# Reshaping a minibinder's interface with ribosomal protein uL23

Target, large ribosomal subunit protein uL23 from Alkalilimnicola ehrlichii: MRIERLYEVVRAPHISEKSTLAAEERNEVVFKVAVDARKAEIRQAVEQLFDVKVRDVRTVKMKGKRKRFGRLEGKRPDWKKAYVTLEEGNEIDFLGGAE

Starting minibinder, 92 residues: GLEELERMADVFARRFDRAAEIIYENRKDKKLAAKLKHAYRKAMESFSEALRKLKEARKEKDPRRKQRIMDRIMKLYKKTDMYLMAFQQAAQ

Predicted complex (target, then binder):
Amino acid sequence: MRIERLYEVVRAPHISEKSTLAAEERNEVVFKVAVDARKAEIRQAVEQLFDVKVRDVRTVKMKGKRKRFGRLEGKRPDWKKAYVTLEEGNEIDFLGGAE
Amino acid sequence: GLEELERMADVFARRFDRAAEIIYENRKDKKLAAKLKHAYRKAMESFSEALRKLKEARKEKDPRRKQRIMDRIMKLYKKTDMYLMAFQQAAQ
């Protein structure tokens, strides 16, 4: 996999109430990823970017909303959500445990 | 190239300035301020290392080594961006 692709695969963290619960319950971090990202690409990108070991990756395609204000073109593209479970002893810590 | 990496550093510096303002604006909400400060610190750790690598890249004469340093800077910038996006989502 090309290095540029590696950085394009993971687009943003997905911070929400649900993703916070997933982190606490399952050592799981949620990312927005490229729609065409494969699980192996996501594992590689997260492991290399954050220097962690990934146990499992699950993905769900999300439909972008459209036609609310629009003509024929959709304004919000589809995107993919990745649930990345880290191996024991590994952590990606965006917002910290408060003390 | 290197010139683009320098410009990206300037853009990050402005993002950090704005993030510091947001932390101050939220200083009375202790839980939120703590989360924002944490994300800011993680982002700054990565960005500081990127700046150290940028200094190394300026001095490096071997094109292959220089490219490897620049690839490392891009990784660090991506990591910095991820933490700043987490900051933004929390501050929303």

The site on the target combined helix residues such as Tyr7, Leu49 and Phe50, strand residues Ala12, Pro13 and Phe31, and loop residues including Val10, Ile15, Phe94 and Leu95. Alongside these largely nonpolar groups, the target offered acidic Asp51 and Asp93. The binder's third helix covered most of the site, while its second helix met the target's Asp93 to Gly96 loop.

Nothing was measured in a laboratory: all structures and outcomes were computed.

## 1. A39Y

A39Y brought a large predicted loss against the starting design. The binder's Ala39, in helix 2, had only grazed target Phe94 and Leu95. With tyrosine there, the binder could not be placed reliably, suggesting too little room for a ring.

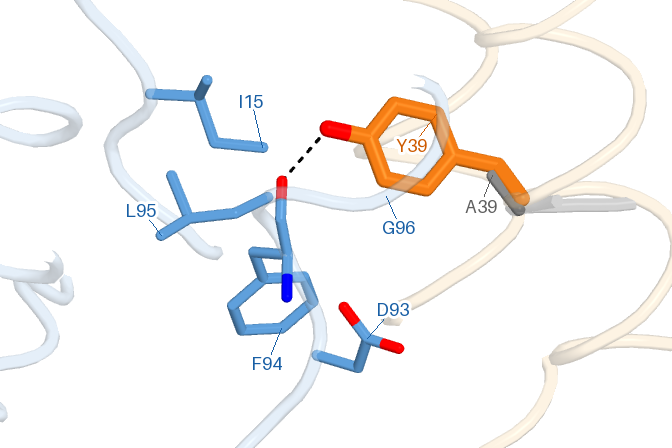
A39Y, with the old side chain gray, the new one orange, and target residues including Phe94 and Leu95 blue. Only one of the repeated predictions is pictured each time, with dashes for its possible hydrogen bonds; the discussion ignores those that don't recur across predictions.

## 2. K42F

The modelled interface fared about the same with K42F. Lys42, on binder helix 2, had lain at the fringe of target Asp93, and phenylalanine found no lasting partner. Binder His38 lost its hydrogen bond to the Asp93 side chain at no evident cost. The starting design was kept.

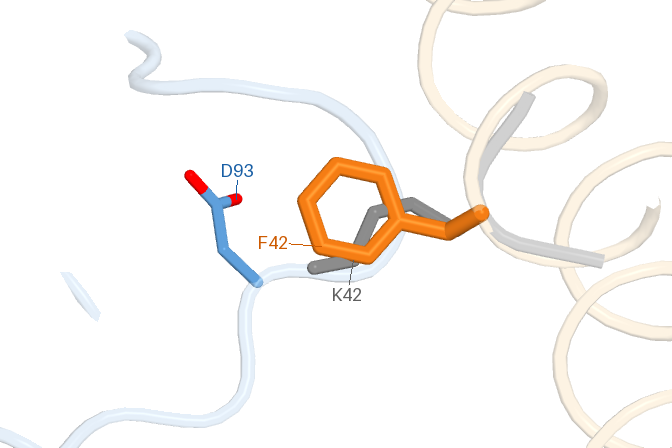
K42F beside target Asp93.

## 3. K78H

K78H made little predicted difference and was not retained. Like the lysine on binder helix 3, histidine lay against target Tyr7 and Leu49 and hydrogen-bonded to the Val10 backbone. Preserving these contacts may have been enough, although a bond to the target's Tyr7 backbone and some neighbouring packing disappeared.

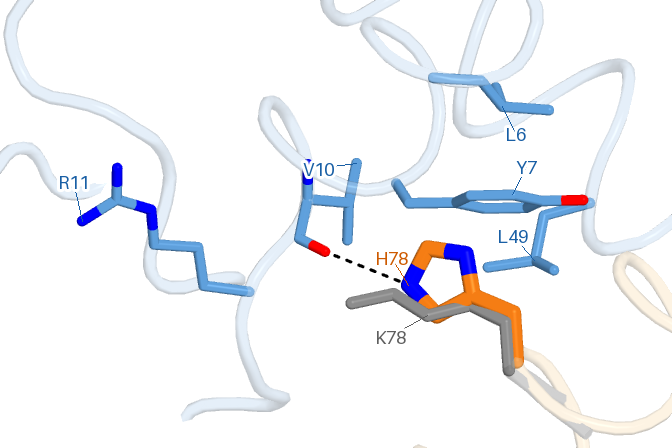
K78H with target Tyr7, Val10 and Leu49.

## 4. K75G

With K75G, the modelled interface deteriorated sharply. Lys75, on binder helix 3, had rested against target Tyr7 and Leu49, hydrogen-bonded to the Gln48 backbone and formed a salt bridge with Asp51. The variant yielded no dependable bound structure. Glycine removes the side chain and tends to loosen helices, and either effect could have contributed.

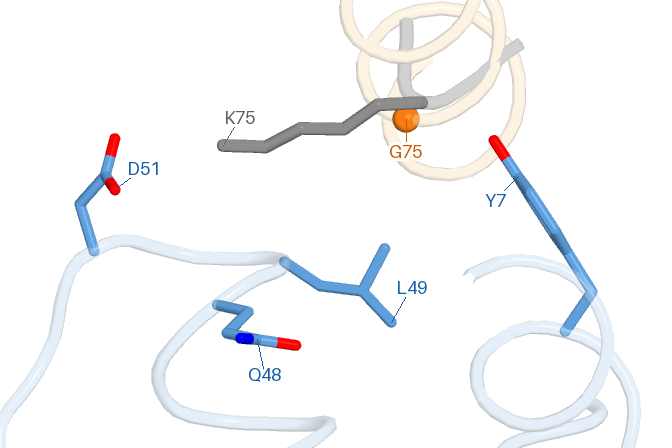
K75G with target Tyr7, Gln48, Leu49 and Asp51.

## 5. K79R

K79R produced a predicted gain and became the running best. On binder helix 3, Lys79 had simply leaned on target Phe50. Arginine kept that contact and added packing against target Leu49, a hydrogen bond to its backbone and a salt bridge with Asp51. Its broad, charged guanidinium group can engage several oxygens at once, which probably suited this spot.

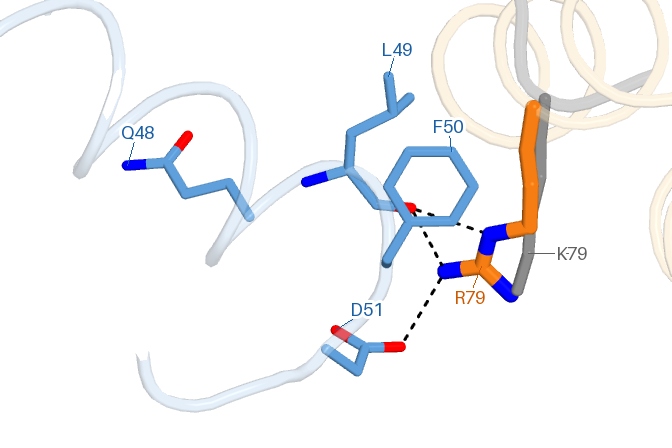
K79R with target Leu49, Phe50 and Asp51.

## 6. H38K/R72H

The pair H38K/R72H gave a predicted loss against the K79R design. His38, on binder helix 2, had hydrogen-bonded to the target's Asp93 side chain and the backbones of Asp93 and Gly96. Lysine traded these bonds for a salt bridge to Asp93. On helix 3, replacing binder Arg72 removed a marginal contact with target Asp51. The lost hydrogen bonds seemed the likelier cause, but neither substitution was tested alone.

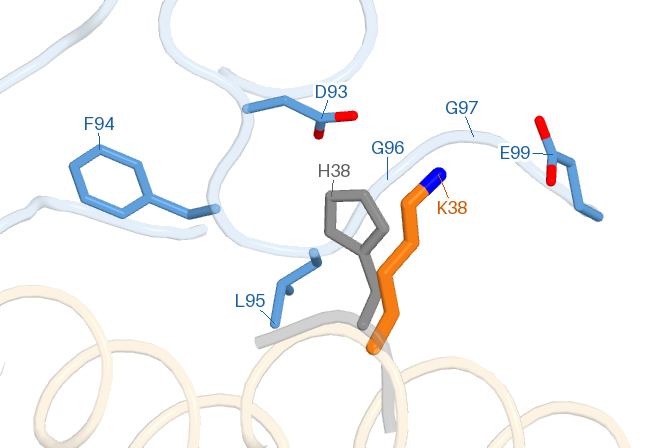
H38K with target Asp93, Leu95 and Gly96.

## 7. M82L

M82L left the prediction essentially level. Met82, central to the contact face of binder helix 3, had touched target Val10, Ala12, Pro13, Phe31 and Phe50. The shorter leucine missed Pro13 and Phe31. New contacts, from binder Ala86 to target Pro13 and binder Arg72 to target Asp51, may have compensated. Methionine stayed.

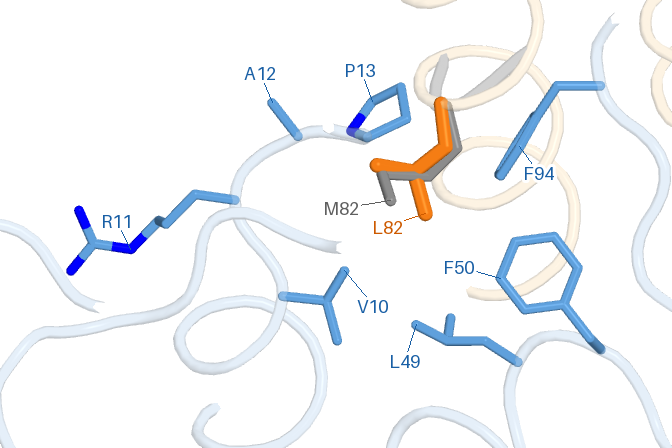
M82L with target Val10, Ala12, Pro13 and Phe50.

## 8. R72G/R79H

The modelled interface deteriorated under R72G/R79H. Binder His79 preserved arginine's packing against target Leu49 and Phe50 and its backbone hydrogen bond, but lacked the salt bridge to Asp51. That fitted a role for positive charge, since histidine is mostly neutral. However, binder Gly72 made no stable contact and might also have weakened the helix.

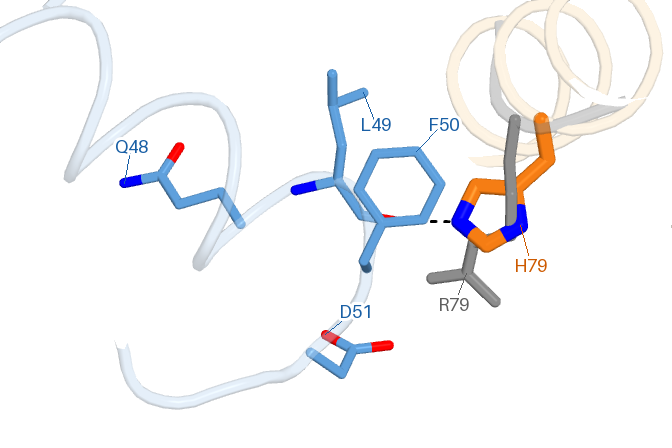
R79H with target Leu49, Phe50 and Asp51.

## 9. A39M/M85Y

A large predicted loss followed A39M/M85Y. Binder Ala39 had sat at the edge of target Phe94 and Leu95, while Met85, on binder helix 3, had covered target Ala12 and Pro13. No trustworthy complex emerged with the larger residues. Crowding at position 39 would agree with A39Y, though the tyrosine's share remained unknown.

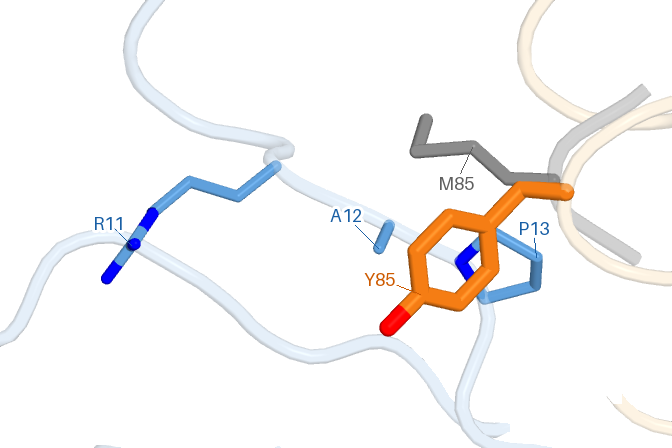
M85Y with target Arg11, Ala12 and Pro13.

## 10. K31L/Q89Y

K31L/Q89Y resulted in a predicted loss. Gln89, near the end of binder helix 3, had hydrogen-bonded to the target backbone at Pro13 and Ile15, whereas tyrosine held no consistent contact. A glutamine amide can donate and accept hydrogen bonds in a geometry that tyrosine probably could not copy. The accompanying change on binder helix 2 removed only Lys31's faint contact with target Glu99.

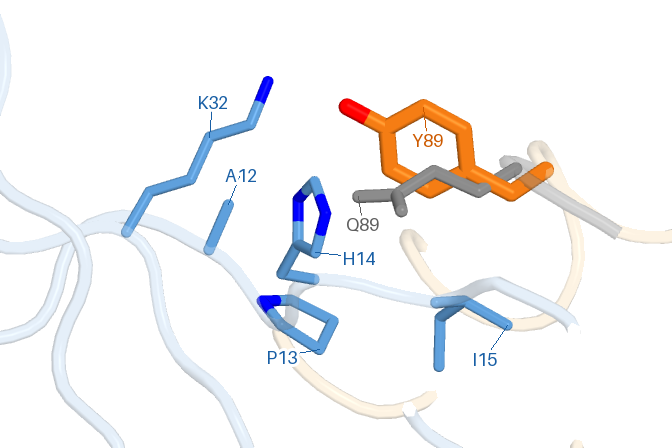
Q89Y with target Pro13, His14 and Ile15.

## 11. K31Q/K35I

With K31Q/K35I, both on binder helix 2, the modelled interface deteriorated. Binder Ile35 lay against target Leu95 as lysine had, and binder Gln31 gave up a glancing contact with target Glu99. These local changes explained little. Elsewhere, hydrogen bonds from binder His38 to the target's Asp93 backbone and from the binder's Lys75 backbone to target Tyr7 were lost.

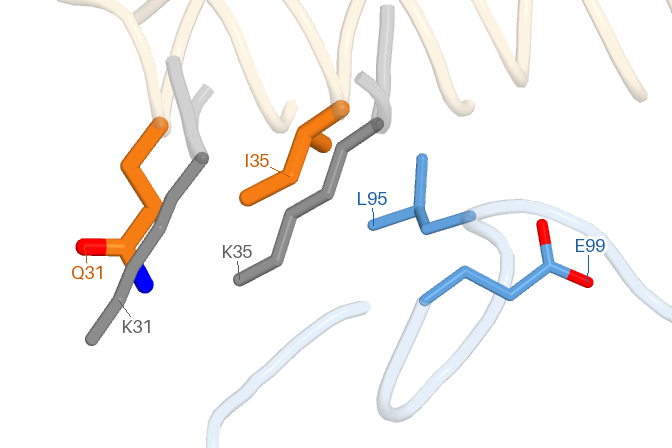
K31Q/K35I with target Leu95 and Glu99.

## 12. A39I

The predicted loss from A39I was large. Isoleucine packed against target Phe94 and Leu95, which alanine had scarcely reached. Yet binder His38 lost its bond to the target's Asp93 backbone, and binder Ala90 parted from target Leu95. The extra bulk may have pushed the loop away, gaining local contact at the neighbours' expense.

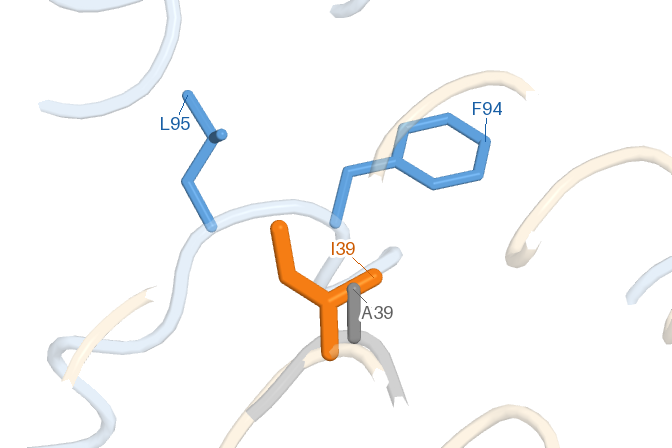
A39I with target Phe94 and Leu95.

## 13. M85Q/Q89E

M85Q/Q89E made the modelled interface deteriorate severely. Binder Gln85, more polar than methionine, retained target Pro13 but lost Ala12. Binder Glu89 still touched target Ile15 but no longer hydrogen-bonded to the Pro13 and Ile15 backbones. Charged glutamate cannot donate a hydrogen bond to a carbonyl, which plausibly accounted for part of the loss.

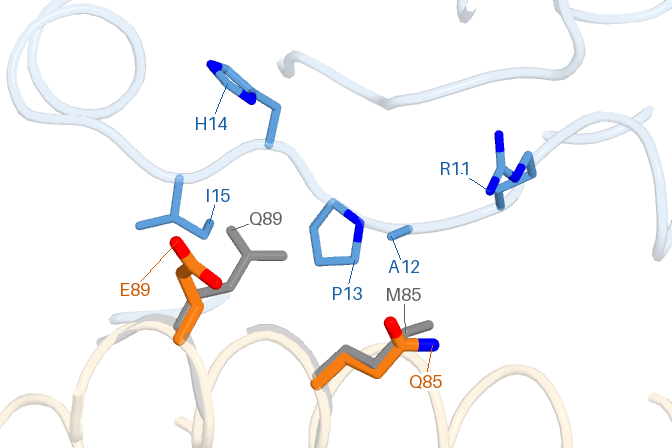
M85Q/Q89E with target Ala12, Pro13 and Ile15.

## 14. A86D

A86D caused a steep predicted loss. Ala86, on binder helix 3, had nestled against target Ile15 and Phe94, and the aspartate variant could not be positioned with confidence. Burying a larger, charged group between nonpolar residues was probably too costly.

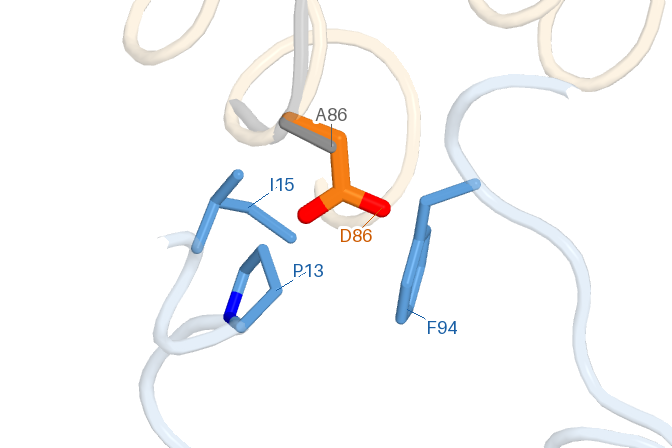
A86D laid onto the earlier design's pose, with target Pro13, Ile15 and Phe94.

## 15. R72K/K75M

The modelled interface improved with R72K/K75M, and both substitutions joined K79R in the running best. Binder Met75 gave up lysine's hydrogen bonds and its salt bridge to target Asp51, kept the packing against Gln48 and Leu49, and reached target Ile3 and Leu6. Binder Lys72 had no persistent partner. Broader nonpolar contact was the likely benefit, although the pair was not separated.

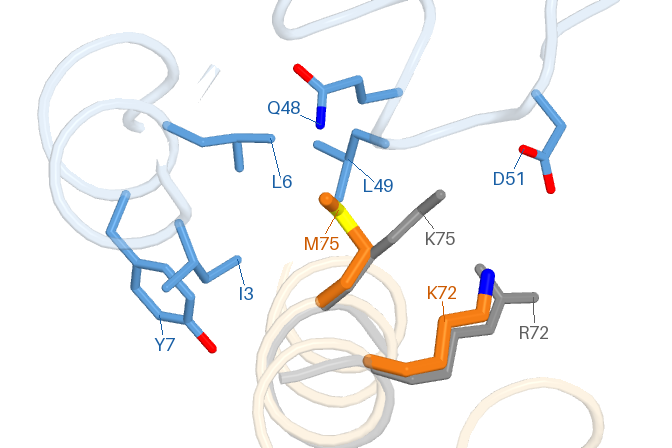
R72K/K75M with target Ile3, Leu6, Gln48, Leu49 and Asp51.

## 16. M82L

On the new running best, M82L was again roughly neutral in the prediction and was not carried forward. Leucine held target Val10, Ala12 and Phe50 while releasing Pro13 and Phe31. No compensating contacts appeared this time, suggesting that the retained nonpolar packing was sufficient.

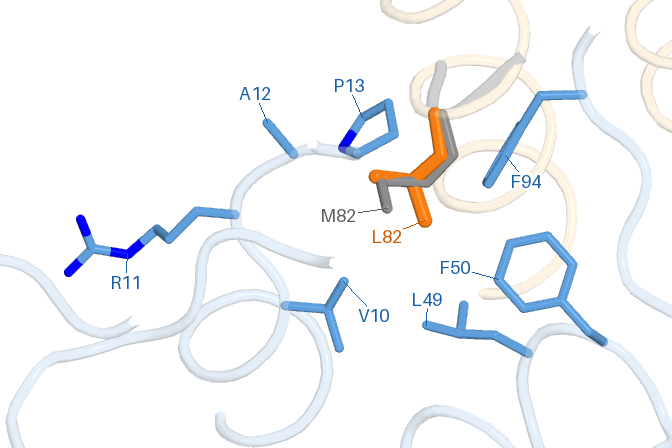
M82L among target Val10, Ala12, Pro13 and Phe50.

## 17. H38E/K78I

H38E/K78I led to a large predicted loss. Binder Glu38 lost histidine's hydrogen bonds to target Asp93 and Gly96 and brought a negative charge near that aspartate. Binder Ile78 packed against target Leu6, Tyr7 and Leu49 but lacked lysine's hydrogen bonds with Tyr7 and Val10. Either change could have hurt, and new contacts between binder Lys42 and target Asp93 did not rescue the variant.

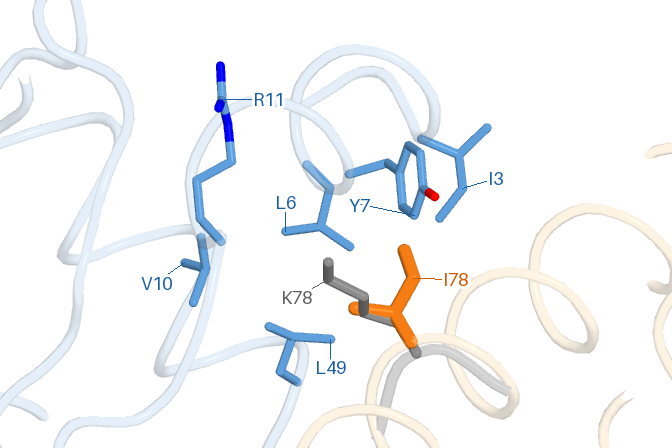
K78I with target Leu6, Tyr7, Val10 and Leu49.

## 18. M75I

M75I delivered a predicted gain and became the running best. Isoleucine kept methionine's contacts with target Ile3, Gln48 and Leu49 but lost Leu6, while binder Asp71 came to rest against target Ile3. The contacts alone did not clearly explain the gain; the stiffer, branched side chain may have fitted more snugly.

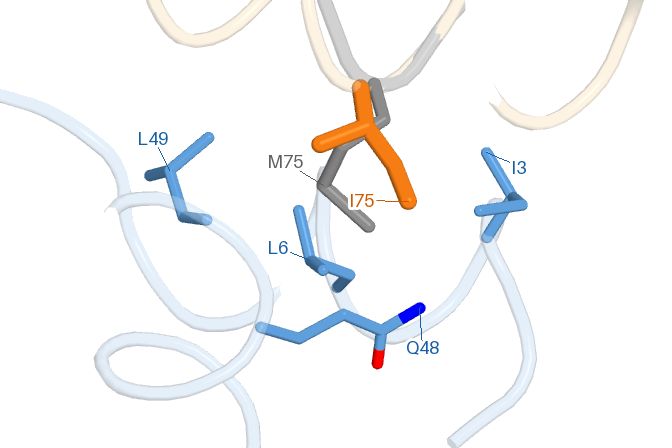
M75I with target Ile3, Leu6, Gln48 and Leu49.

## The best design and what the target favors

The best design overall carried R72K/K75I/K79R, with a confidently modelled interface and a large predicted gain over the start.

Final sequence: GLEELERMADVFARRFDRAAEIIYENRKDKKLAAKLKHAYRKAMESFSEALRKLKEARKEKDPRRKQRIMDKIMILYKRTDMYLMAFQQAAQ

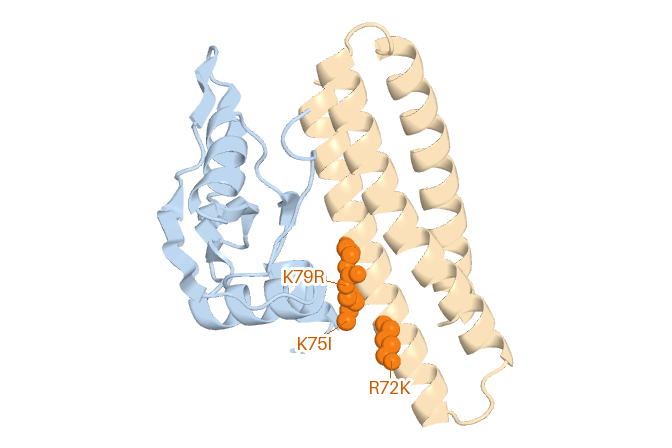
The final complex, with the target pale blue, the binder pale orange and the side chains of R72K/K75I/K79R as orange spheres.

The predictions favored a nonpolar face along binder helix 3: isoleucine at 75 against target Ile3 and Leu49, methionine or leucine at 82 against target Val10, Ala12 and Phe50, and alanine at 86 against target Ile15 and Phe94. Binder Tyr83, Met85 and Ala90 extended this packing.

Around that face, they favored polar side chains able to hydrogen-bond to the target backbone. Arginine at binder position 79 did so while pairing with target Asp51, and either lysine or histidine served at 78. Binder His38 and Gln89 also looked worth keeping, though the evidence came from paired substitutions.

The predictions argued against bulk at binder position 39, glycine at 75 and aspartate at 86 and, less directly, against acidic side chains at 38 and 89.